A phenylalanine near the end of a helix, with an aspartate beside it, marks the site on a bacterial PIN domain-containing protein against which this nanobody (VHH) is designed. An acidic loop and a second helix bearing leucine, glutamate and glutamine complete the surface. Every effect on binding described here, like every structure, is computed rather than measured.

Target sequence: MYILDTHTLLWFFDGDERLSSQAKDIIQTEDNVYVSIVSFWEIAIKQSIKKLELENSPSELITLAEQQAINILQISPKHLDMIKTLKKIHNDPFDRLIVAQAQCEDMTIITKDLTIPKYKVKILW

Starting nanobody sequence: QLQLVESGGGLVQAGGSMRLSCAASRNVAHDVVGWHRQAPGKQRELVAKILLTLPTYADSVKGRFTISRDNTKNTVYLQMNSLKVEDTAVYYCAAHRLMETERYWGQGTQVTVSS

Folding the sequences together gives this model.
């Protein structure tokens, strides 16, 4: 099972060349690809403070993700419990929750981020 | 850069149908591509846009207009049914990358709906 970070999702939608060929193939062909609901919360915050110039609403982006056969992973109590055990490697609360979810659900994170691999989590790019 | 060429405009009777085409000079499969219109003395308004498989419509055209794309032809279409005199405007094709503000515009095509 795979989980996307927020940038990977947006690069997939945008057809951005920073998305690796391996990541693109997995997202397009695998049935067990997820994105956390928190990625859309992050997008909403960045839109509201004008750090992301993207016209589509978070709800439209959720609909688009589902149309691409990407499953939306909700937050569960065990995900929240896992957060308190994570090392303080960085301050990004969205990435930290995605890492916690990946650990709980035994998912591989598809990410280009250089900080996420410092957690005890499987990564792929 | 990106060039957009509209076609298909003209004169049509109220209640009729018309299809506009927007041919792009490059692949636009991952661009947000849409149609805007400007009636005389009015501001340009969004009519419809499409991102990948997701269309969005202005309330004034929902159920009457359909946006679609053929990525093998780098072309986006606007099928306009049940046309009203109020739909009379210059229709512009526009495109931009999802996370970019630079928007490319066509020259526009006139649609005139007669009563």
């Amino acid at each position: 099972m795979y989980i996307l970070d927020t940038h990977t999702l947006l690069w997939f939608f945008d057809g951005d060349e920073r998305l690796s060929s391996q990541a693109k193939d997995i997202i397009q062909t695998e049935d067990n690809v997820y994105v956390s609901i928190v990625s859309f919360w992050e997008i909403a915050i960045k839109q509201s403070i004008k750090k992301l110039e993207l016209e589509n609403s978070p709800s439209e982006l959720i609909t688009l993700a589902e149309q691409q056969a990407i499953n939306i992973l909700q937050i569960s109590p065990k995900h929240l419990d896992m957060i308190k055990t994570l090392k303080k490697i960085h301050n990004d609360p969205f990435d930290r929750l995605i890492v916690a979810q990946a650990q709980c659900e035994d998912m591989t994170i598809i990410t280009k981020d250089l900080t996420i691999p410092k957690y005890k989590v499987k990564i792929l790019w | 850069q990106l060039q957009l060429v509209e076609s298909g405009g003209g004169l049509v009777q109220a209640g009729g149908s018309m299809r506009l085409s927007c041919a792009a000079s490059r692949n636009v499969a991952h661009d947000v591509v849409g149609w805007h219109r400007q009636a005389p003395g009015k501001q340009r308004e969004l009519v419809a846009k499409i991102l990948l498989t997701l269309p969005t419509y202005a309330d004034s055209v929902k159920g009457r207009f359909t946006i679609s794309r053929d990525n093998t032809k780098n072309t986006v279409y606007l099928q306009m049914n049940s046309l009203k005199v109020e739909d009379t405007a210059v229709y512009y094709c526009a495109a931009h990358r999802l996370m970019e503000t630079e928007r490319y515009w066509g020259q526009g095509t006139q649609v005139t709906v007669s009563s």

Residues are numbered sequentially along each chain, without an antibody numbering scheme. In the starting model, CDR1 places His30 against the target backbone at Phe13 and Gly15. In CDR2, Leu51, Leu52 and Leu54 gather around target Leu64, while Thr53 hydrogen-bonds to target Gln67 and Gln68. In CDR3, Arg97, Leu98 and Met99 meet target Asp14. Binder Lys49, His96 and Arg103 converge on target Glu55. Each candidate is made from and compared with the current lead, initially this starting design.

The change L54F is predicted to weaken binding greatly. Binder Leu54 rests against Glu60 and Leu64 on the target helix, but with phenylalanine there the nanobody cannot be placed reliably. The rigid, wider ring may fit poorly where the leucine sits. The starting design remains the current lead.

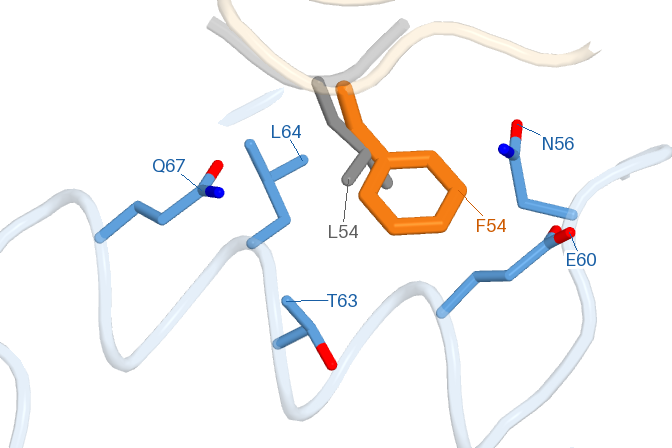
L54F near target Glu60, Thr63, Leu64 and Gln67, with the old side chain in gray, the new one in orange and target residues in blue. Dashes in these pictures mark polar contacts in a single prediction; the text counts only contacts that most of the models share.

With H96R, predicted affinity is about the same. The CDR3 histidine hydrogen-bonds to target Glu55, whereas arginine lies against that glutamate and forms a salt bridge. Trading one polar interaction for another with the same partner apparently gains little, and the candidate is not carried forward.

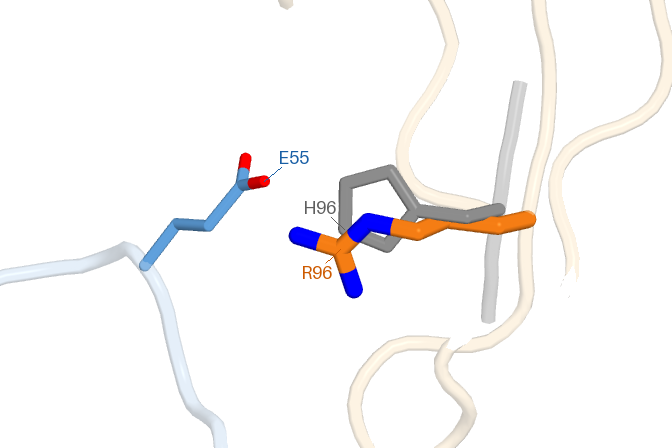
H96R beside target Glu55.

The modelled interface deteriorates sharply with T53R. The binder threonine's hydrogen bonds to target Gln67 and Gln68 give way to a complex too uncertain to interpret. Arginine can also donate hydrogen bonds, but it is probably too long to make them from a position that suits threonine. Thr53 stays.

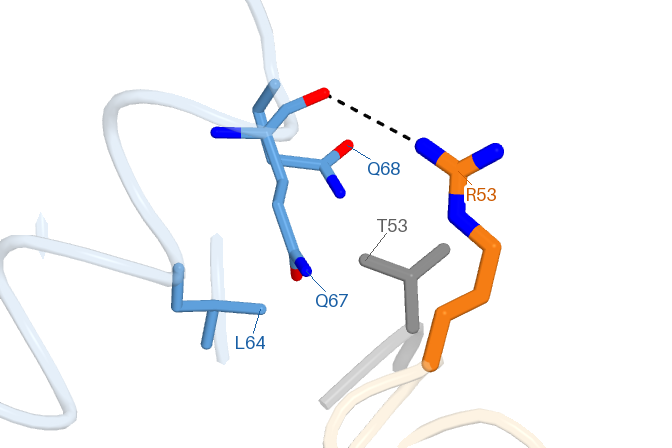
T53R with target Leu64, Gln67 and Gln68.

For L51V+L98I, predicted affinity is much lower. In the current lead, binder Leu51 touches target Leu64, and binder Leu98 lies among target Phe13, Asp14 and Leu54. The candidate has no dependable bound arrangement. Both replacements remain hydrophobic but branch closer to the backbone, suggesting that shape matters at one or both positions. Neither is kept.

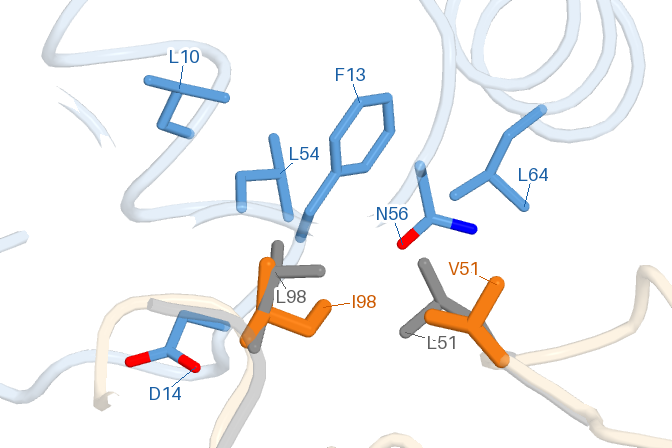
L51V+L98I with target Phe13, Asp14, Leu54 and Leu64.

L51V+L52I is predicted to weaken binding severely. These neighbouring CDR2 leucines share target Leu64, and binder Leu52 also reaches target Phe13. No trustworthy placement emerges for the valine and isoleucine pair. Disturbed hydrophobic packing is plausible, although this candidate cannot separate the two changes, and both leucines remain.

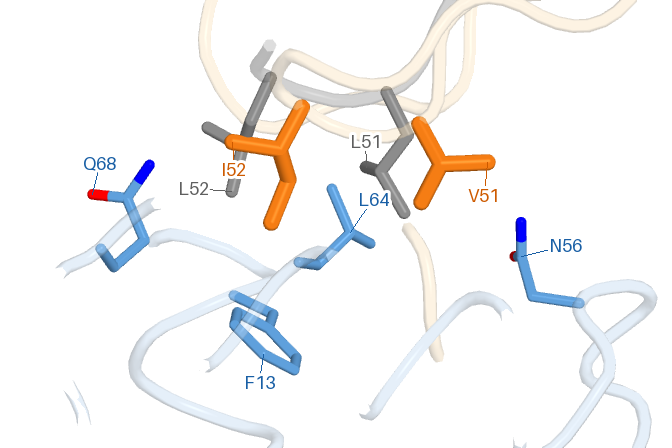
L51V+L52I near target Phe13, Asn56, Leu64 and Gln68.

With H30Q+R97H, the modelled interface deteriorates greatly. Binder His30 hydrogen-bonds to the backbone of target Phe13 and Gly15, while binder Arg97 engages both the charge and the backbone of target Asp14. The new contacts cannot be established. A shorter, mostly neutral histidine would be a poor substitute in that salt bridge, but losing the ring at position 30 could also contribute. The current lead stands.

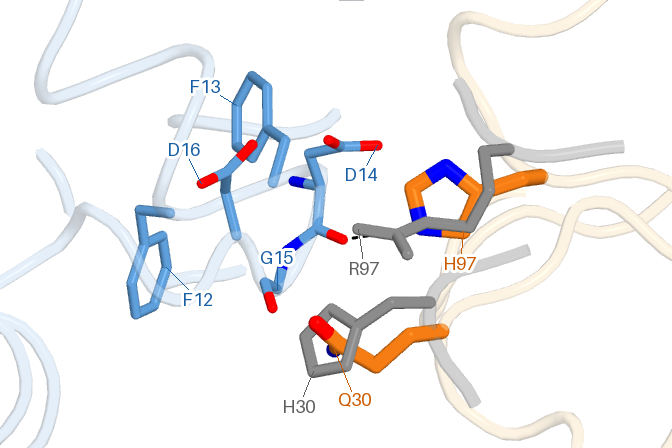
H30Q+R97H alongside the target segment from Phe12 to Asp16.

Predicted affinity is far lower for T53E+L54F. The original binder residues span target Glu60, Leu64, Gln67 and Gln68, and their replacements leave the nanobody without a well-defined position. Because L54F alone already causes a large loss, the result says little about glutamate at position 53. Both changes are dropped.

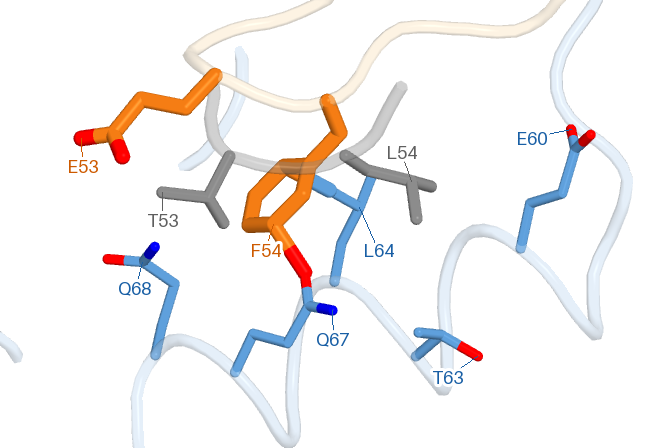
T53E+L54F against target Glu60, Thr63, Leu64, Gln67 and Gln68.

K49R leaves predicted binding essentially unchanged. Binder Lys49 forms a salt bridge with target Glu55, whereas arginine pairs with target Glu60, which also gains a hydrogen bond from binder Thr56. A positive side chain here seems able to serve either glutamate to similar effect. The current lead keeps its lysine.

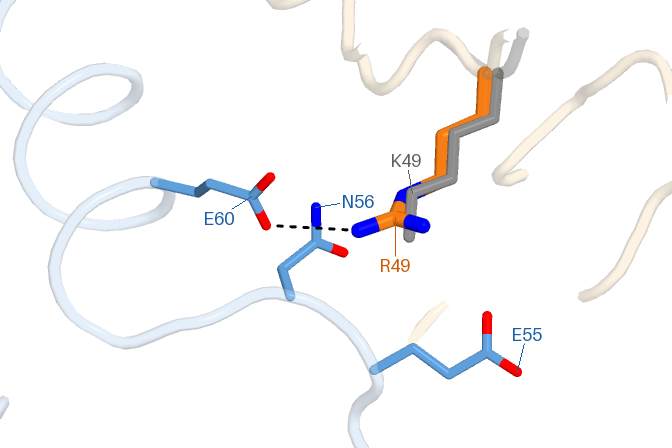
K49R with target Glu55, Asn56 and Glu60.

The candidate carrying L98N has much lower predicted affinity. Binder Leu98 nestles against target Phe13, Asp14 and Leu54, and its backbone hydrogen-bonds to Asp14. With asparagine, no reliable complex is obtained. The two side chains are similar in size, so the likely cost is placing a polar amide against largely nonpolar neighbours. Leucine is retained.

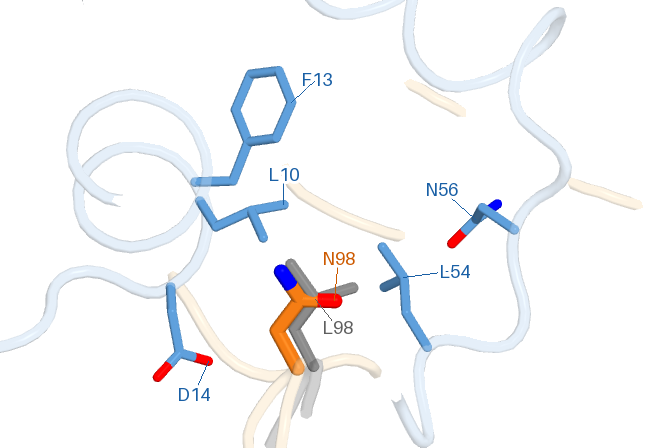
L98N among target Leu10, Phe13, Asp14 and Leu54.

With H96R+M99L, the modelled interface improves. Where binder His96 offered a hydrogen bond to target Glu55, Arg96 lies along that residue, forms a salt bridge with it and hydrogen-bonds to the backbone of target Glu53. Binder Met99 touched target Asp14 and Leu52; Leu99 touches Asp14 and Leu10 and adds a hydrogen bond from its own backbone to Asp14. Nearby, binder Lys49 exchanges its salt bridge with Glu55 for a hydrogen bond to that residue's backbone.

Since H96R alone makes little difference, the gain appears to need M99L, either by itself or in cooperation with the arginine. The less flexible leucine may seat CDR3 more closely against the target. This candidate becomes the current lead.

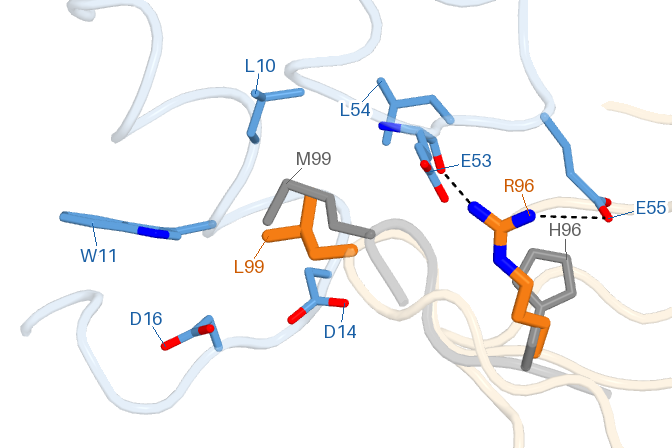
H96R+M99L with target Leu10, Asp14, Glu53 and Glu55.

L51Y+L54R is predicted to weaken binding substantially. Both binder leucines contact target Leu64, and in this lead binder Leu54 also covers target Glu60 and Thr63. The candidate's placement is too uncertain to assign contacts. A bulky ring, a charged group or both may disrupt the hydrophobic cluster, despite the nearby glutamate that could attract arginine. Neither change is adopted.

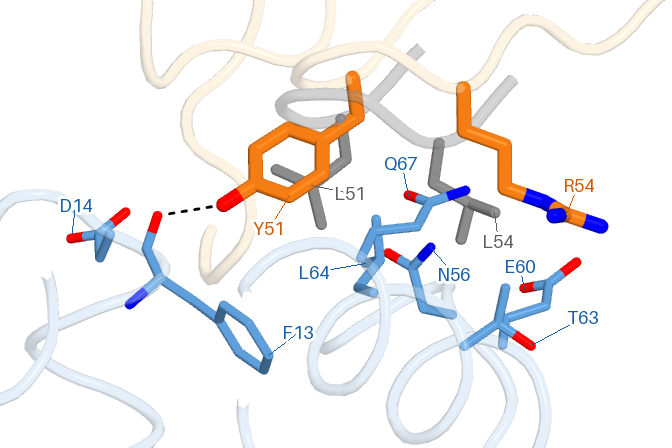
L51Y+L54R near target Phe13, Glu60, Thr63 and Leu64.

For L51V+R96K, the modelled interface deteriorates markedly. Binder Val51 only grazes target Asn56 and Leu64, where leucine rested on Leu64. Lys96 still touches target Glu55 but lacks the arginine's salt bridge and its hydrogen bond to the Glu53 backbone. Binder Lys49 also loses its bond to Glu55, and binder Leu54 its contact with target Thr63. Shorter reach may be costly at either position, and the candidate is set aside.

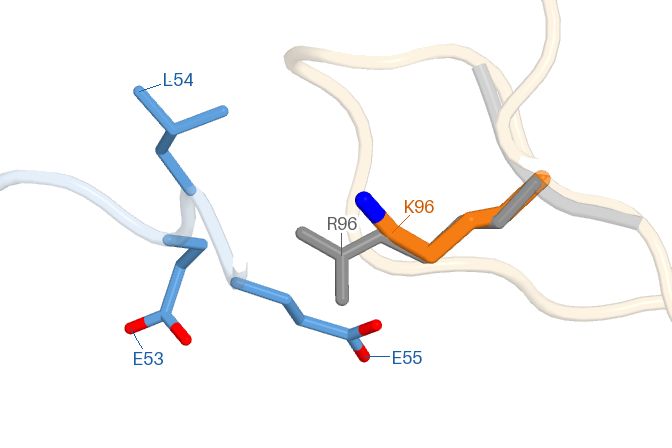
The R96K change beside target Glu53, Leu54 and Glu55.

Predicted affinity is much lower with L54V. Valine keeps contact with target Leu64 but no longer reaches Glu60 or Thr63, and binder Arg96 loses its hydrogen bond to the target Glu53 backbone. Taken with L54F, this suggests that the position needs leucine's reach without the bulk of an aromatic ring. The leucine stays.

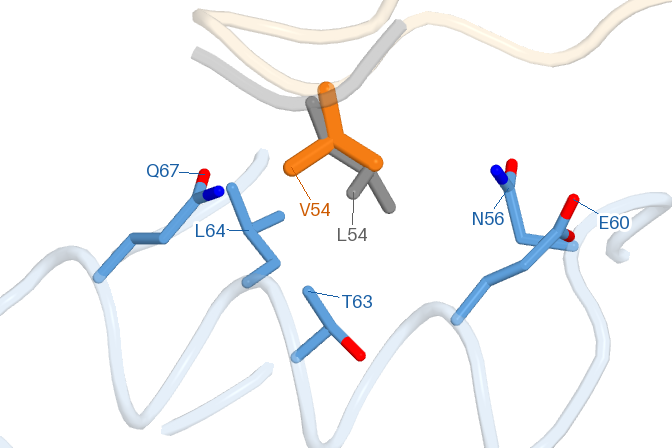
L54V facing target Glu60, Thr63, Leu64 and Gln67.

P55T is predicted to strengthen binding. Neither proline nor threonine at this CDR2 position makes a persistent contact with the target, so direct interactions do not explain the gain. Removing the proline's backbone constraint might let the neighbouring residues settle more favourably. Thr55 joins the current lead.

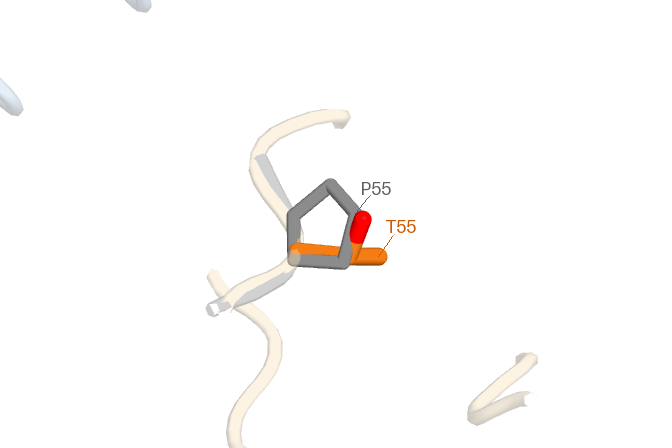
P55T in the binder, with no target residue close enough to be drawn.

With L52I, predicted affinity holds roughly level. Isoleucine contacts target Phe13 and Leu64 just as the binder's leucine does, so either isomer seems to fit. This tolerance points toward L51V as the source of the loss in L51V+L52I, though the backgrounds differ. The current lead retains Leu52.

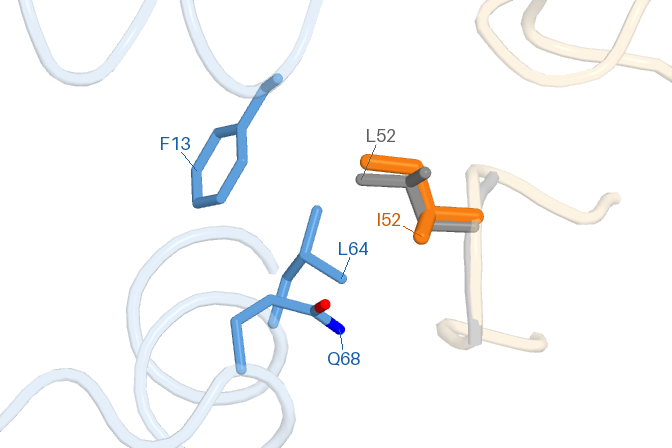
L52I with target Phe13, Leu64 and Gln68.

R96M is predicted to weaken binding. Methionine preserves the contact with target Glu55 but cannot supply the arginine's hydrogen bond to the Glu53 backbone. Binder Val32, which touches Glu55 in this lead, loses that contact, and the hydrogen bonds from binder Lys49 to target Glu55 and from binder Leu99 to target Asp14 disappear. A long side chain without the charged tip appears insufficient, and Arg96 is kept.

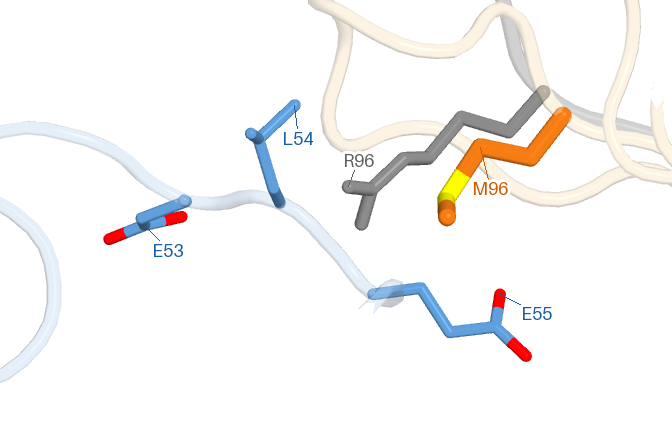
R96M next to target Glu53, Leu54 and Glu55.

The modelled interface improves with T56V. Binder Thr56 hydrogen-bonds to target Glu60 in the current lead; valine, with a methyl in place of the hydroxyl, simply rests against that residue. The hydrogen bond may be worth little in competition with water, while a nonpolar group could extend the hydrophobic face of CDR2. Val56 is carried forward.

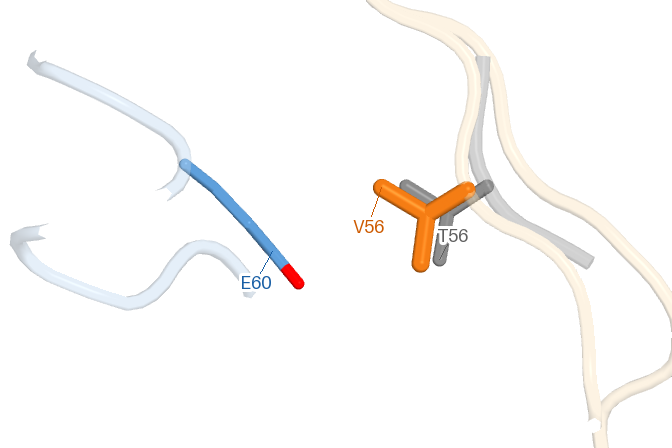
T56V beside target Glu60.

L51M gives lower predicted affinity. The binder side chain switches partners, leaving target Leu64 for Phe13. The new contact apparently does not compensate for withdrawing from the cluster around Leu64, and the more flexible methionine may also cost more to hold in place. The current lead is unchanged.

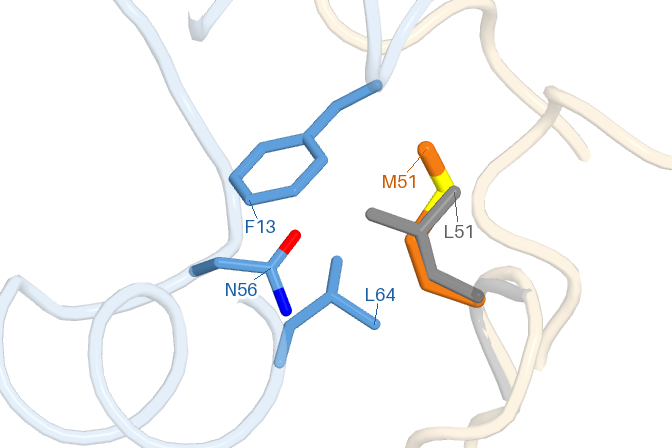
L51M with target Phe13, Asn56 and Leu64.

R96Y is predicted to weaken binding greatly. Tyrosine hydrogen-bonds to target Glu55 but gives up the arginine's packing and salt bridge there, along with its bond to the Glu53 backbone. As with methionine, binder Val32 and Lys49 lose their contacts with Glu55, and binder Leu99 its hydrogen bond to target Asp14. A rigid, neutral ring seems poorly suited to this acidic loop, so arginine remains.

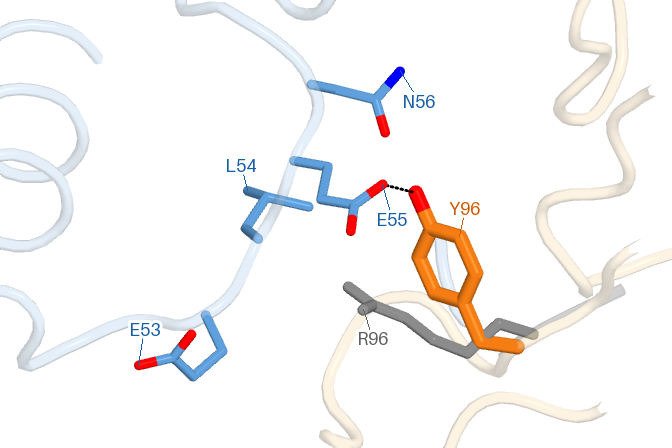
R96Y along the target loop from Glu53 to Asn56.

The best design of the series carries P55T+T56V+H96R+M99L. Its predicted affinity is much higher than that of the starting design, and its interface is modelled with moderate confidence.

Final nanobody sequence: QLQLVESGGGLVQAGGSMRLSCAASRNVAHDVVGWHRQAPGKQRELVAKILLTLTVYADSVKGRFTISRDNTKNTVYLQMNSLKVEDTAVYYCAARRLLETERYWGQGTQVTVSS

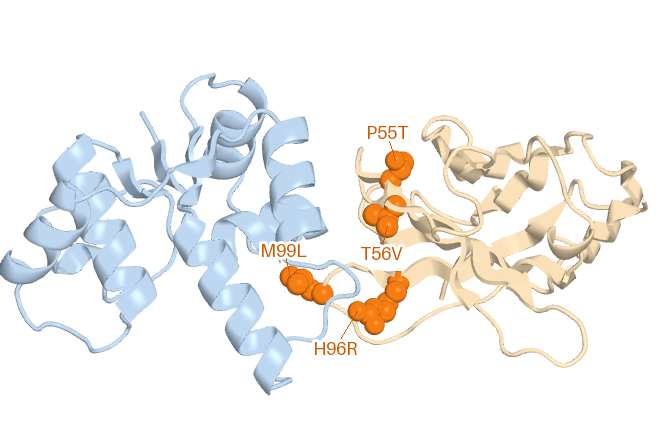
The whole final complex, with the target in pale blue, the binder in pale orange and the side chains that differ from the start as orange spheres.

Against this target, the predictions favour an aliphatic CDR2 face around target Leu64 and Phe13. Leucine is the preferred residue at binder positions 51 and 54, while position 52 accepts leucine or isoleucine. The small, polar Thr53 suits target Gln67 and Gln68. Valine does better than threonine at position 56, beside target Glu60, and threonine does better than proline at 55 without a steady contact of its own.

Around target Asp14, the favoured binder has Leu98 against target Phe13 and Leu54, and Leu99 against target Leu10. Binder His30 and Arg97 supply polar contacts there, although their importance is tested only jointly. The acidic surface at target Glu55 and Glu60 is met by positive side chains: Arg96, which also reaches the Glu53 backbone in designs with Leu99, lysine or arginine at 49, and the unvaried Arg103.

The predictions disfavour phenylalanine or valine at binder position 54, methionine and probably valine at 51, arginine at 53, asparagine at 98, and methionine or tyrosine in place of Arg96. Overall, they favour hydrophobic side chains closely matched in length and shape to the target's nonpolar patches, bordered by basic residues that reach its carboxylates and exposed backbone.